Client: My target is MacB, the bacterial macrolide export ATP-binding/permease protein.

Its sequence is: MSLIRLEGIEKVYEMGAEQVRALDGVDLVIERGEYLAIMGPSGSGKSTLMNLLGCLDTPSAGTYLLNGTAVEKLDDEELAAIRNREIGFVFQTFNLLARTDAAQNVELPLIYAGVARRQRRELALRALDRVGLSDRVSHLPNELSGGQRQRVAIARALVNNPSILLADEPTGNLDSATSAEIMALFDDLHRAGNTVILVTHEPDIAAHASRRISLRDGKIVSDEREPAGA

My starting minibinder is: MTVEEYLRTLSQEEFASVLGELLFEVDDLLDEMRNRRLRRMVRKVIRRIFDIFFNGGIPQEILLEAHAQAKETIEYVKAQRANNGEDF

In silico complex, binder last:
Amino acid sequence: MSLIRLEGIEKVYEMGAEQVRALDGVDLVIERGEYLAIMGPSGSGKSTLMNLLGCLDTPSAGTYLLNGTAVEKLDDEELAAIRNREIGFVFQTFNLLARTDAAQNVELPLIYAGVARRQRRELALRALDRVGLSDRVSHLPNELSGGQRQRVAIARALVNNPSILLADEPTGNLDSATSAEIMALFDDLHRAGNTVILVTHEPDIAAHASRRISLRDGKIVSDEREPAGA
Amino acid sequence: MTVEEYLRTLSQEEFASVLGELLFEVDDLLDEMRNRRLRRMVRKVIRRIFDIFFNGGIPQEILLEAHAQAKETIEYVKAQRANNGEDF
């Protein structure tokens, strides 16, 4: 059973008297444990596709099955629950709460999930240990390097055991050495069995993924896979 | 300056931080609460704040509505705590 199935996905935005067709018939199947990069220039629909995959928005037409659930039929409350349960987000700008320490930032998805305070602290500390930050749990974001902030964000994304890690330009604010460290972490997470979806314009980052799709004018124009065992 | 006037001066990142801090204010309330209806009300606030935190480009009016809803719900729940501990 596929993890993600998109069939005929369209997304149309109303912009005054005009319509902008950001996605214009997208068909895509993603299996559990894939490592996928989504590429495309500005205006290609790349960000729109990411928002739909992440359940931050719903399609205008077509169907989206996520882990067996028809996302296009969900109301806002149901969609929010699916987001919290199924999707771990990693953003270019980290999206950490500035006045909240690393462990508390990692706890955020667990607060939403209704996990008891003592249990969620324990889970957050384990997630931070998985990303190599067990010695930084009480640090505020401004006391962390960019790479360390991204590791906190990755721990936050992992803490609720999501079906998908969805990363939007995850190394875009990092120098090349730190970017390599973060991508090694994503590679390790994929090897551990996680489904990883990267949205990036950088070929070097996309090359970490075993499958790469490119968008143009709201359509997938290529879908390339590396040979098994390469 | 009113709360609304102040909030209108904030960037989206700053506004998200203000909303995110409300999550920790309600954390102690949830730990103490036993009433299912009140817990559900507070969880709806948490849900909305969490969705805003991960959603870029949200109109300022939506952020203001979310903040107002959150503050109103928190104050209502705190009033229930003050009036009757057993129903809290």

What site does it cover?

Consultant: Two binder helices lie across a hydrophobic patch that includes the target's Leu97, Leu108, Ile111 and Tyr112, bordered by its Arg83, Arg99, Arg117 and Arg120. All structures and binding outcomes here are predictions, with no measurements behind them. Each trial is compared with the template, the best design so far.

Client: What comes of swapping binder leucine 23 to valine in helix 2 and isoleucine 46 to histidine in helix 3?

Consultant: The pair is predicted to be tolerated, without a gain, so the template stays. Either side chain at 23 only grazes the target's Leu108. His46 keeps the isoleucine's contact with target Tyr112 and adds Ile111, while the binder loses contacts elsewhere with target Ala80 and Phe91.

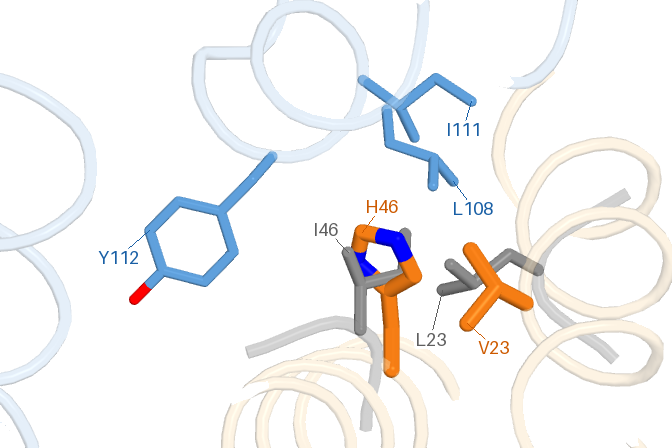
Leucine 23 to valine and isoleucine 46 to histidine, with old side chains gray, new ones orange, and target Leu108, Ile111 and Tyr112 blue. Dashes in these pictures mark polar contacts in a single prediction; the text follows the consensus of the predictions, so the two can differ.

Client: And serine 17 to aspartate, in helix 2?

Consultant: That is a better predicted binder and becomes the template. Serine hardly reaches the target loop at Leu97 and Ala98. Aspartate rests against Ala98 and Arg99 and hydrogen bonds to their backbone, so fuller engagement of this loop probably explains the gain.

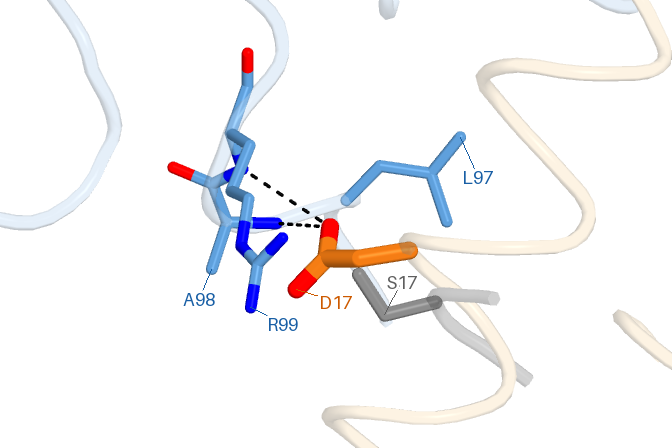
Serine 17 to aspartate beside target Leu97, Ala98 and Arg99.

Client: What about aspartate 17 to phenylalanine with arginine 47 to leucine, in helix 3?

Consultant: The calculation strongly disfavors this, and neither swap is kept. In the template, Asp17 holds the target loop and Arg47 lies against target Glu77 and Tyr112. The variant cannot be placed reliably on the target, so there are no new contacts to interpret, and neither swap can be singled out.

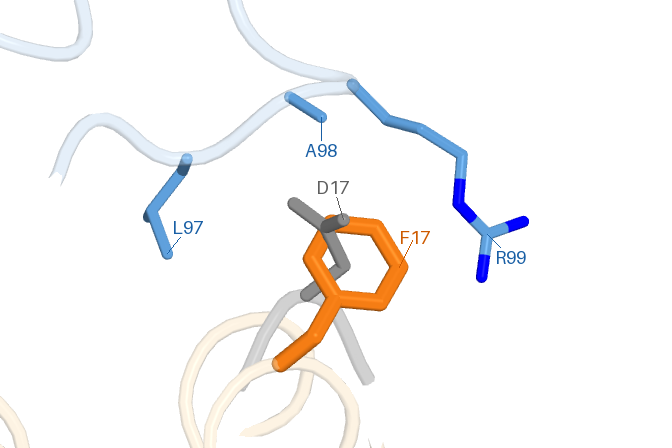
Aspartate 17 to phenylalanine, with target Leu97, Ala98 and Arg99.

Client: Suppose the only swap is arginine 47 to lysine.

Consultant: Predicted binding is about the same, and Arg47 stays. Lysine preserves the contact with target Tyr112 and forms a salt bridge with Glu77. Both side chains are long and positive, which may make them interchangeable here.

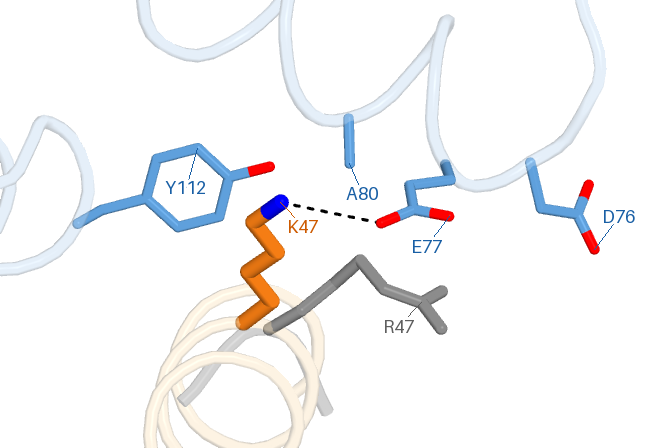
Arginine 47 to lysine near target Glu77, Ala80 and Tyr112.

Client: How does alanine 16 to glycine fare, in helix 2?

Consultant: It is predicted to be tolerated, leaving the template unchanged. Both residues merely brush the target's Leu97, so removing the methyl group takes little from the interface.

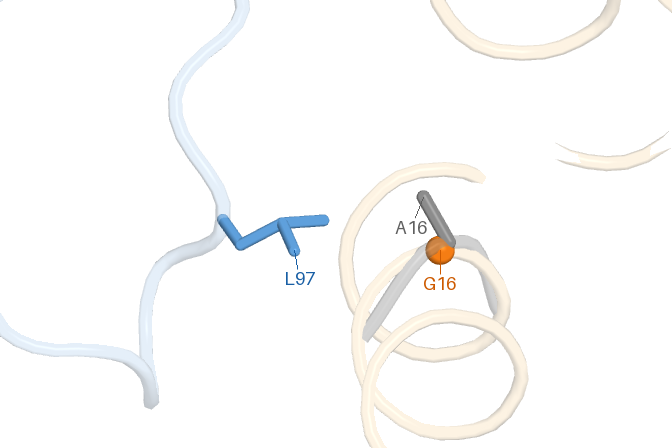
Alanine 16 to glycine beside target Leu97.

Client: What happens with phenylalanine 53 to isoleucine and asparagine 55 to isoleucine, both in helix 3?

Consultant: The modelled interaction gets stronger, and both swaps enter the template. Ile53 keeps the ring's contact with target Leu97 but gives up Leu108, and binder Arg47 leaves target Glu77. Ile55 settles against target Leu56, which asparagine scarcely reaches. That new hydrophobic contact is a plausible benefit, though this trial cannot separate the two swaps.

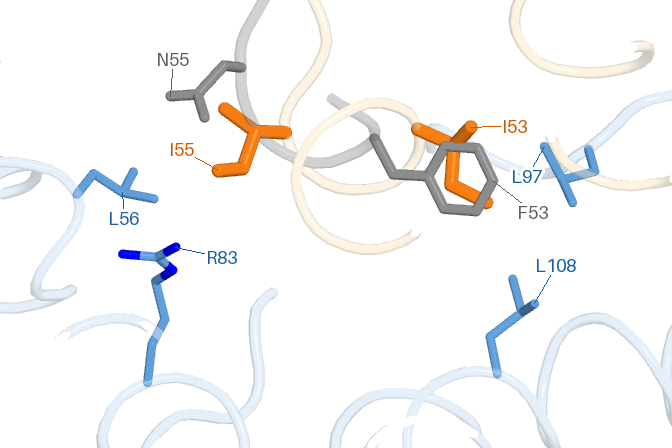
Phenylalanine 53 to isoleucine and asparagine 55 to isoleucine, with target Leu56, Arg83, Leu97 and Leu108.

Client: And between those two, phenylalanine 54 to leucine?

Consultant: It is favored by the calculation and carried forward. Leucine retains the contacts with target Phe89 and Phe91 and the backbone hydrogen bond to Asn95, but loses Arg156. Elsewhere, binder Glu13 meets target Ala98, Asp17 forms a salt bridge with target Arg99, and the Ile55 backbone bonds to target Asn95, although Phe24 leaves target Gln104. The smaller side chain may let the binder seat better.

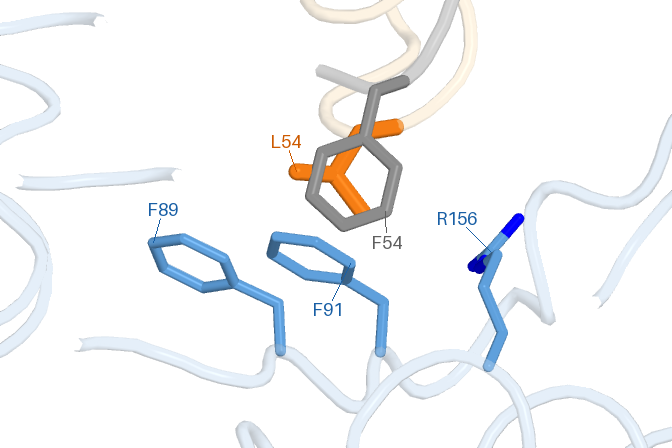
Phenylalanine 54 to leucine among target Phe89, Phe91 and Arg156.

Client: What about arginine 43 to valine in helix 3, with glycine 56 to histidine in the following loop?

Consultant: That is a much poorer predicted binder, so the template stands. Arg43 hydrogen bonds to the backbone of target Tyr112, whereas valine makes no lasting contact. His56 touches and hydrogen bonds to target Asn95, which glycine only skims, but the salt bridges from binder Asp17 to target Arg99 and binder Asp31 to target Arg117 disappear. Losing either the arginine's bond or glycine's backbone freedom could be responsible.

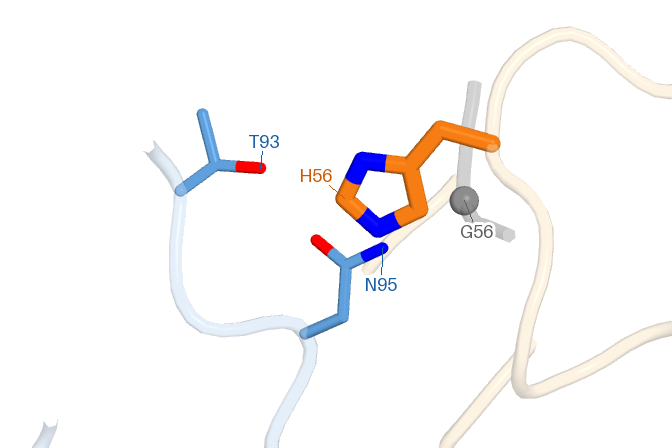
Glycine 56 to histidine near target Thr93 and Asn95.

Client: How about aspartate 17 to alanine with phenylalanine 50 to leucine, in helix 3?

Consultant: The modelled interaction gets weaker, and the pair is dropped. Ala17 still touches target Arg99 but loses Ala98, the hydrogen bonds and the salt bridge. Leu50 keeps target Leu108 and trades Pro109 for Tyr112, while binder Leu54 shifts from target Phe89 and Phe91 to Arg156. A looser hold on the loop may be the cost, but neither swap is tested alone.

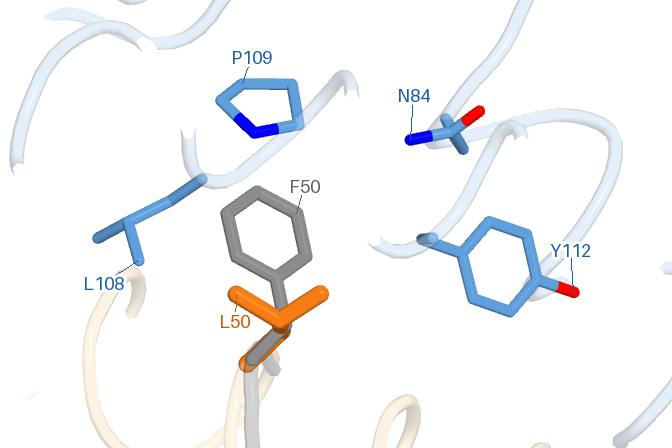
Phenylalanine 50 to leucine, with target Leu108, Pro109 and Tyr112.

Client: And phenylalanine 50 to valine by itself?

Consultant: This swap is predicted to be advantageous and joins the template. Valine also keeps target Leu108 and exchanges Pro109 for Tyr112. Binder Arg43 gains a hydrogen bond to the backbone of target Ile111, and Leu54 reaches target Leu108 and Arg156, though binder Glu13, Leu23 and Phe24 lose some packing. A compact residue may help helix 3 settle. Since leucine touches the same partners, those contacts alone don't explain the gain.

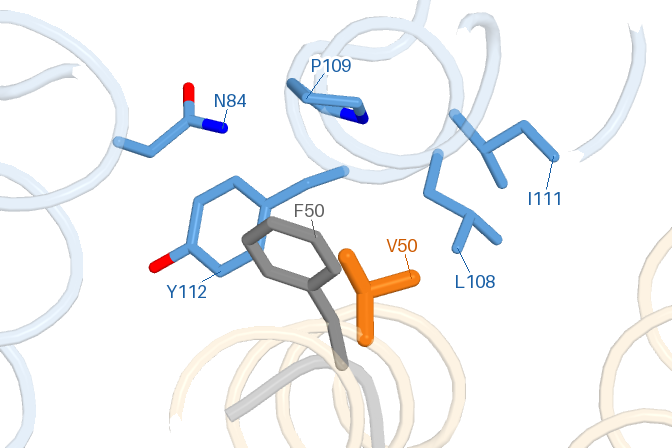
Phenylalanine 50 to valine among target Leu108, Pro109, Ile111 and Tyr112.

Client: What follows from aspartate 27 to tryptophan, in helix 2, with valine 50 to methionine?

Consultant: Together they are predicted to be very damaging, and neither is kept. Asp27 forms salt bridges with target Arg117 and Arg120; tryptophan instead lies against Gln104, Glu107 and Ile111. Met50 adds target Pro109 to the valine's partners, while binder Asp17 loses hold of target Arg99. Lost charge pairing is a likely cause, although added bulk at either position could contribute.

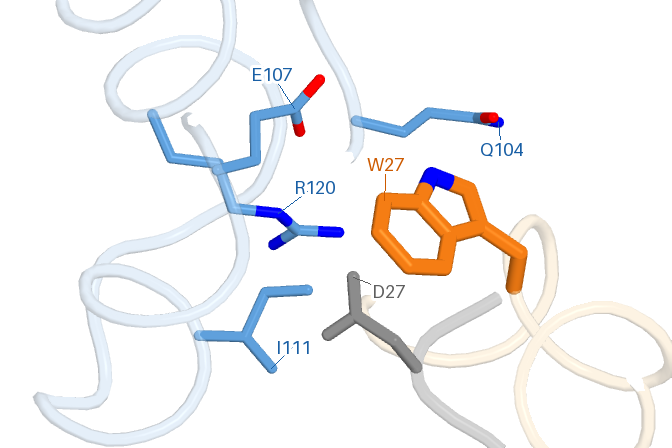
Aspartate 27 to tryptophan, with the old binder laid onto the new pose, near target Gln104, Glu107, Ile111 and Arg120.

Client: What does aspartate 17 to isoleucine do?

Consultant: The modelled interaction holds about level, and Asp17 stays. Isoleucine still rests against target Ala98 and Arg99 without the hydrogen bonds, and binder Glu21 loses its salt bridge to that arginine. This suggests that fitting against the loop matters more than those particular bonds.

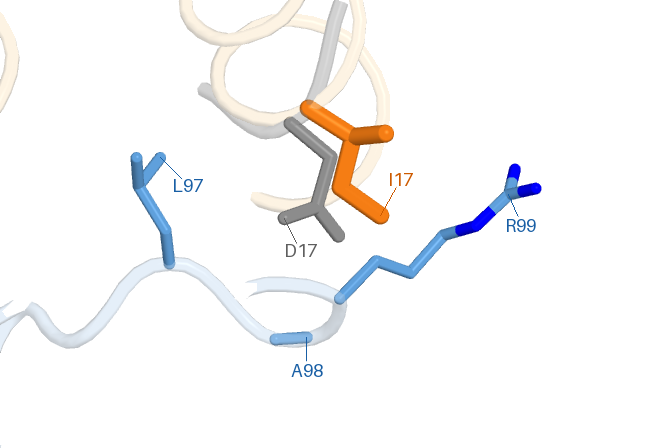
Aspartate 17 to isoleucine beside target Leu97, Ala98 and Arg99.

Client: And alanine 16 to leucine?

Consultant: The calculation has no real preference, so alanine remains. Even leucine only grazes target Leu97. Binder Glu13 regains target Ala98, while Phe24 loses target Leu97 and Leu54 its bond to target Asn95. With glycine also tolerated, size seems unimportant at 16.

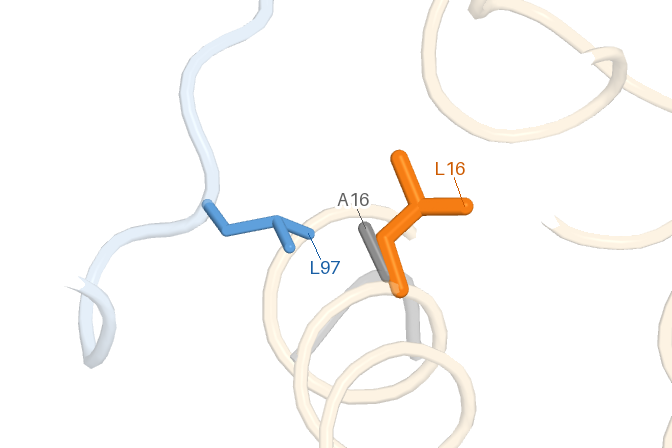
Alanine 16 to leucine near target Leu97.

Client: How does aspartate 51 to tyrosine fare, in helix 3?

Consultant: It is a comparable predicted binder and is not adopted. The salt bridge to target Arg83 gives way to packing against that arginine and Leu56. Binder Ile55 moves from target Arg83 to Phe89 and Phe91, and Arg43 loses its bond to target Ile111. The new packing may offset the lost polar contacts.

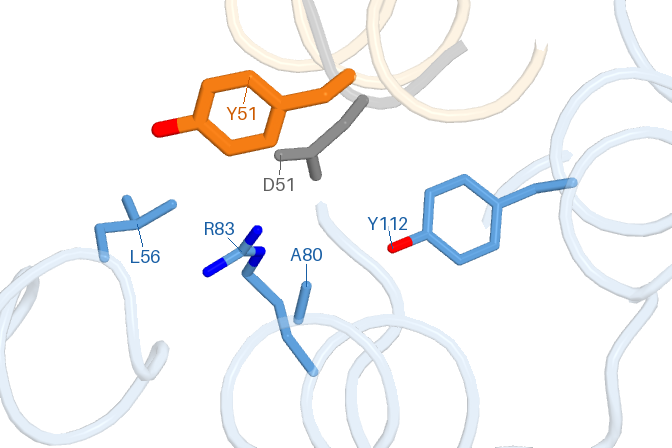
Aspartate 51 to tyrosine, with target Leu56, Ala80, Arg83 and Tyr112.

Client: What about aspartate 31 to tyrosine, in helix 2?

Consultant: That is predicted to be tolerated, with no change of template. Aspartate pairs with the charge of target Arg117, while tyrosine lies against the same residue. Aromatic rings often sit well on arginine, which may compensate for the salt bridge.

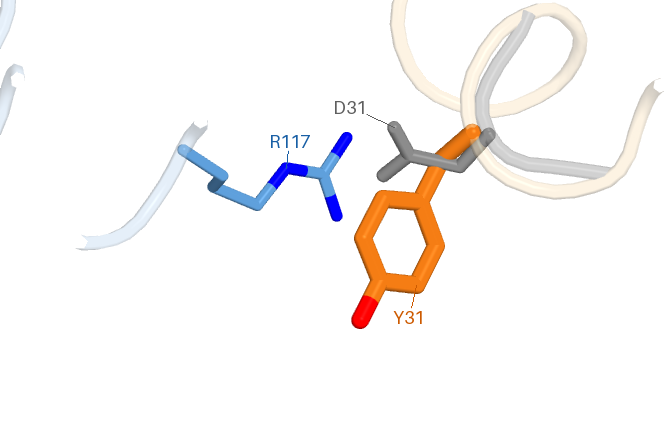
Aspartate 31 to tyrosine beside target Arg117.

Client: And isoleucine 53 to leucine?

Consultant: Predicted binding is essentially unchanged, so Ile53 stays. Both contact target Leu97, and Leu53 adds a backbone hydrogen bond to target Asn95. The binder also gains contacts with target Ala80, Gln104 and Ile111, while its Phe24 leaves Leu97, with no evident net benefit.

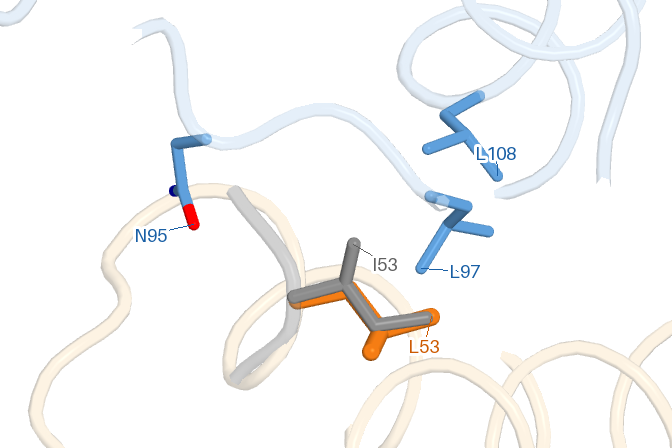
Isoleucine 53 to leucine near target Asn95, Leu97 and Leu108.

Client: Which design ranks highest overall?

Consultant: The current template, a far better predicted binder than the start. It carries serine 17 to aspartate, phenylalanine 50 to valine, phenylalanine 53 to isoleucine, phenylalanine 54 to leucine and asparagine 55 to isoleucine.

Its sequence is: MTVEEYLRTLSQEEFADVLGELLFEVDDLLDEMRNRRLRRMVRKVIRRIVDIILIGGIPQEILLEAHAQAKETIEYVKAQRANNGEDF

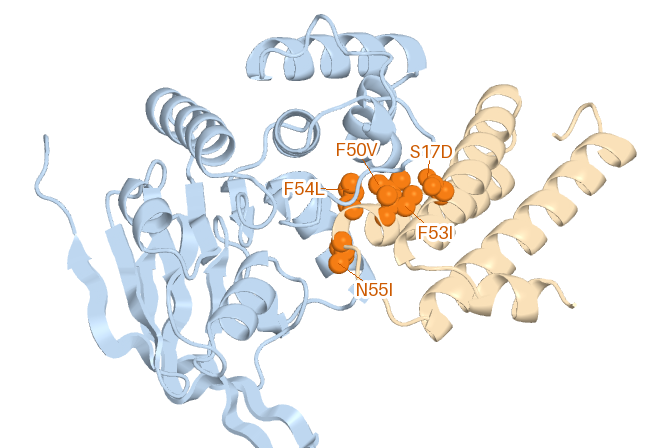
The whole final complex, with the target pale blue, the binder pale orange and side chains that differ from the start as orange spheres.

Client: So what does this target want from a binder?

Consultant: On helix 3, the predictions favor aliphatic side chains over phenylalanines: Val50 against target Leu108 and Tyr112, Leu54 against target Leu108, Pro109 and Arg156, and, as a pair, Ile53 and Ile55 against target Leu97 and Leu56. Nearby, binder Arg43 bonds to the target backbone and Asp51 pairs with target Arg83.

On helix 2, they favor a residue at 17 that fits against target Ala98 and Arg99, either aspartate or isoleucine. Binder Phe24 covers target Leu97 and Thr100, while the acidic Glu21, Asp27, Asp28 and Asp31 meet the target's arginines. Position 16 is permissive, 47 accepts lysine, and 31 and 51 accept tyrosine.

The predictions argue against alanine or phenylalanine at 17, tryptophan at 27 and valine at 43. Each comes only from a paired swap, so their partners deserve caution too: leucine at 47, leucine or methionine at 50, and histidine at 56.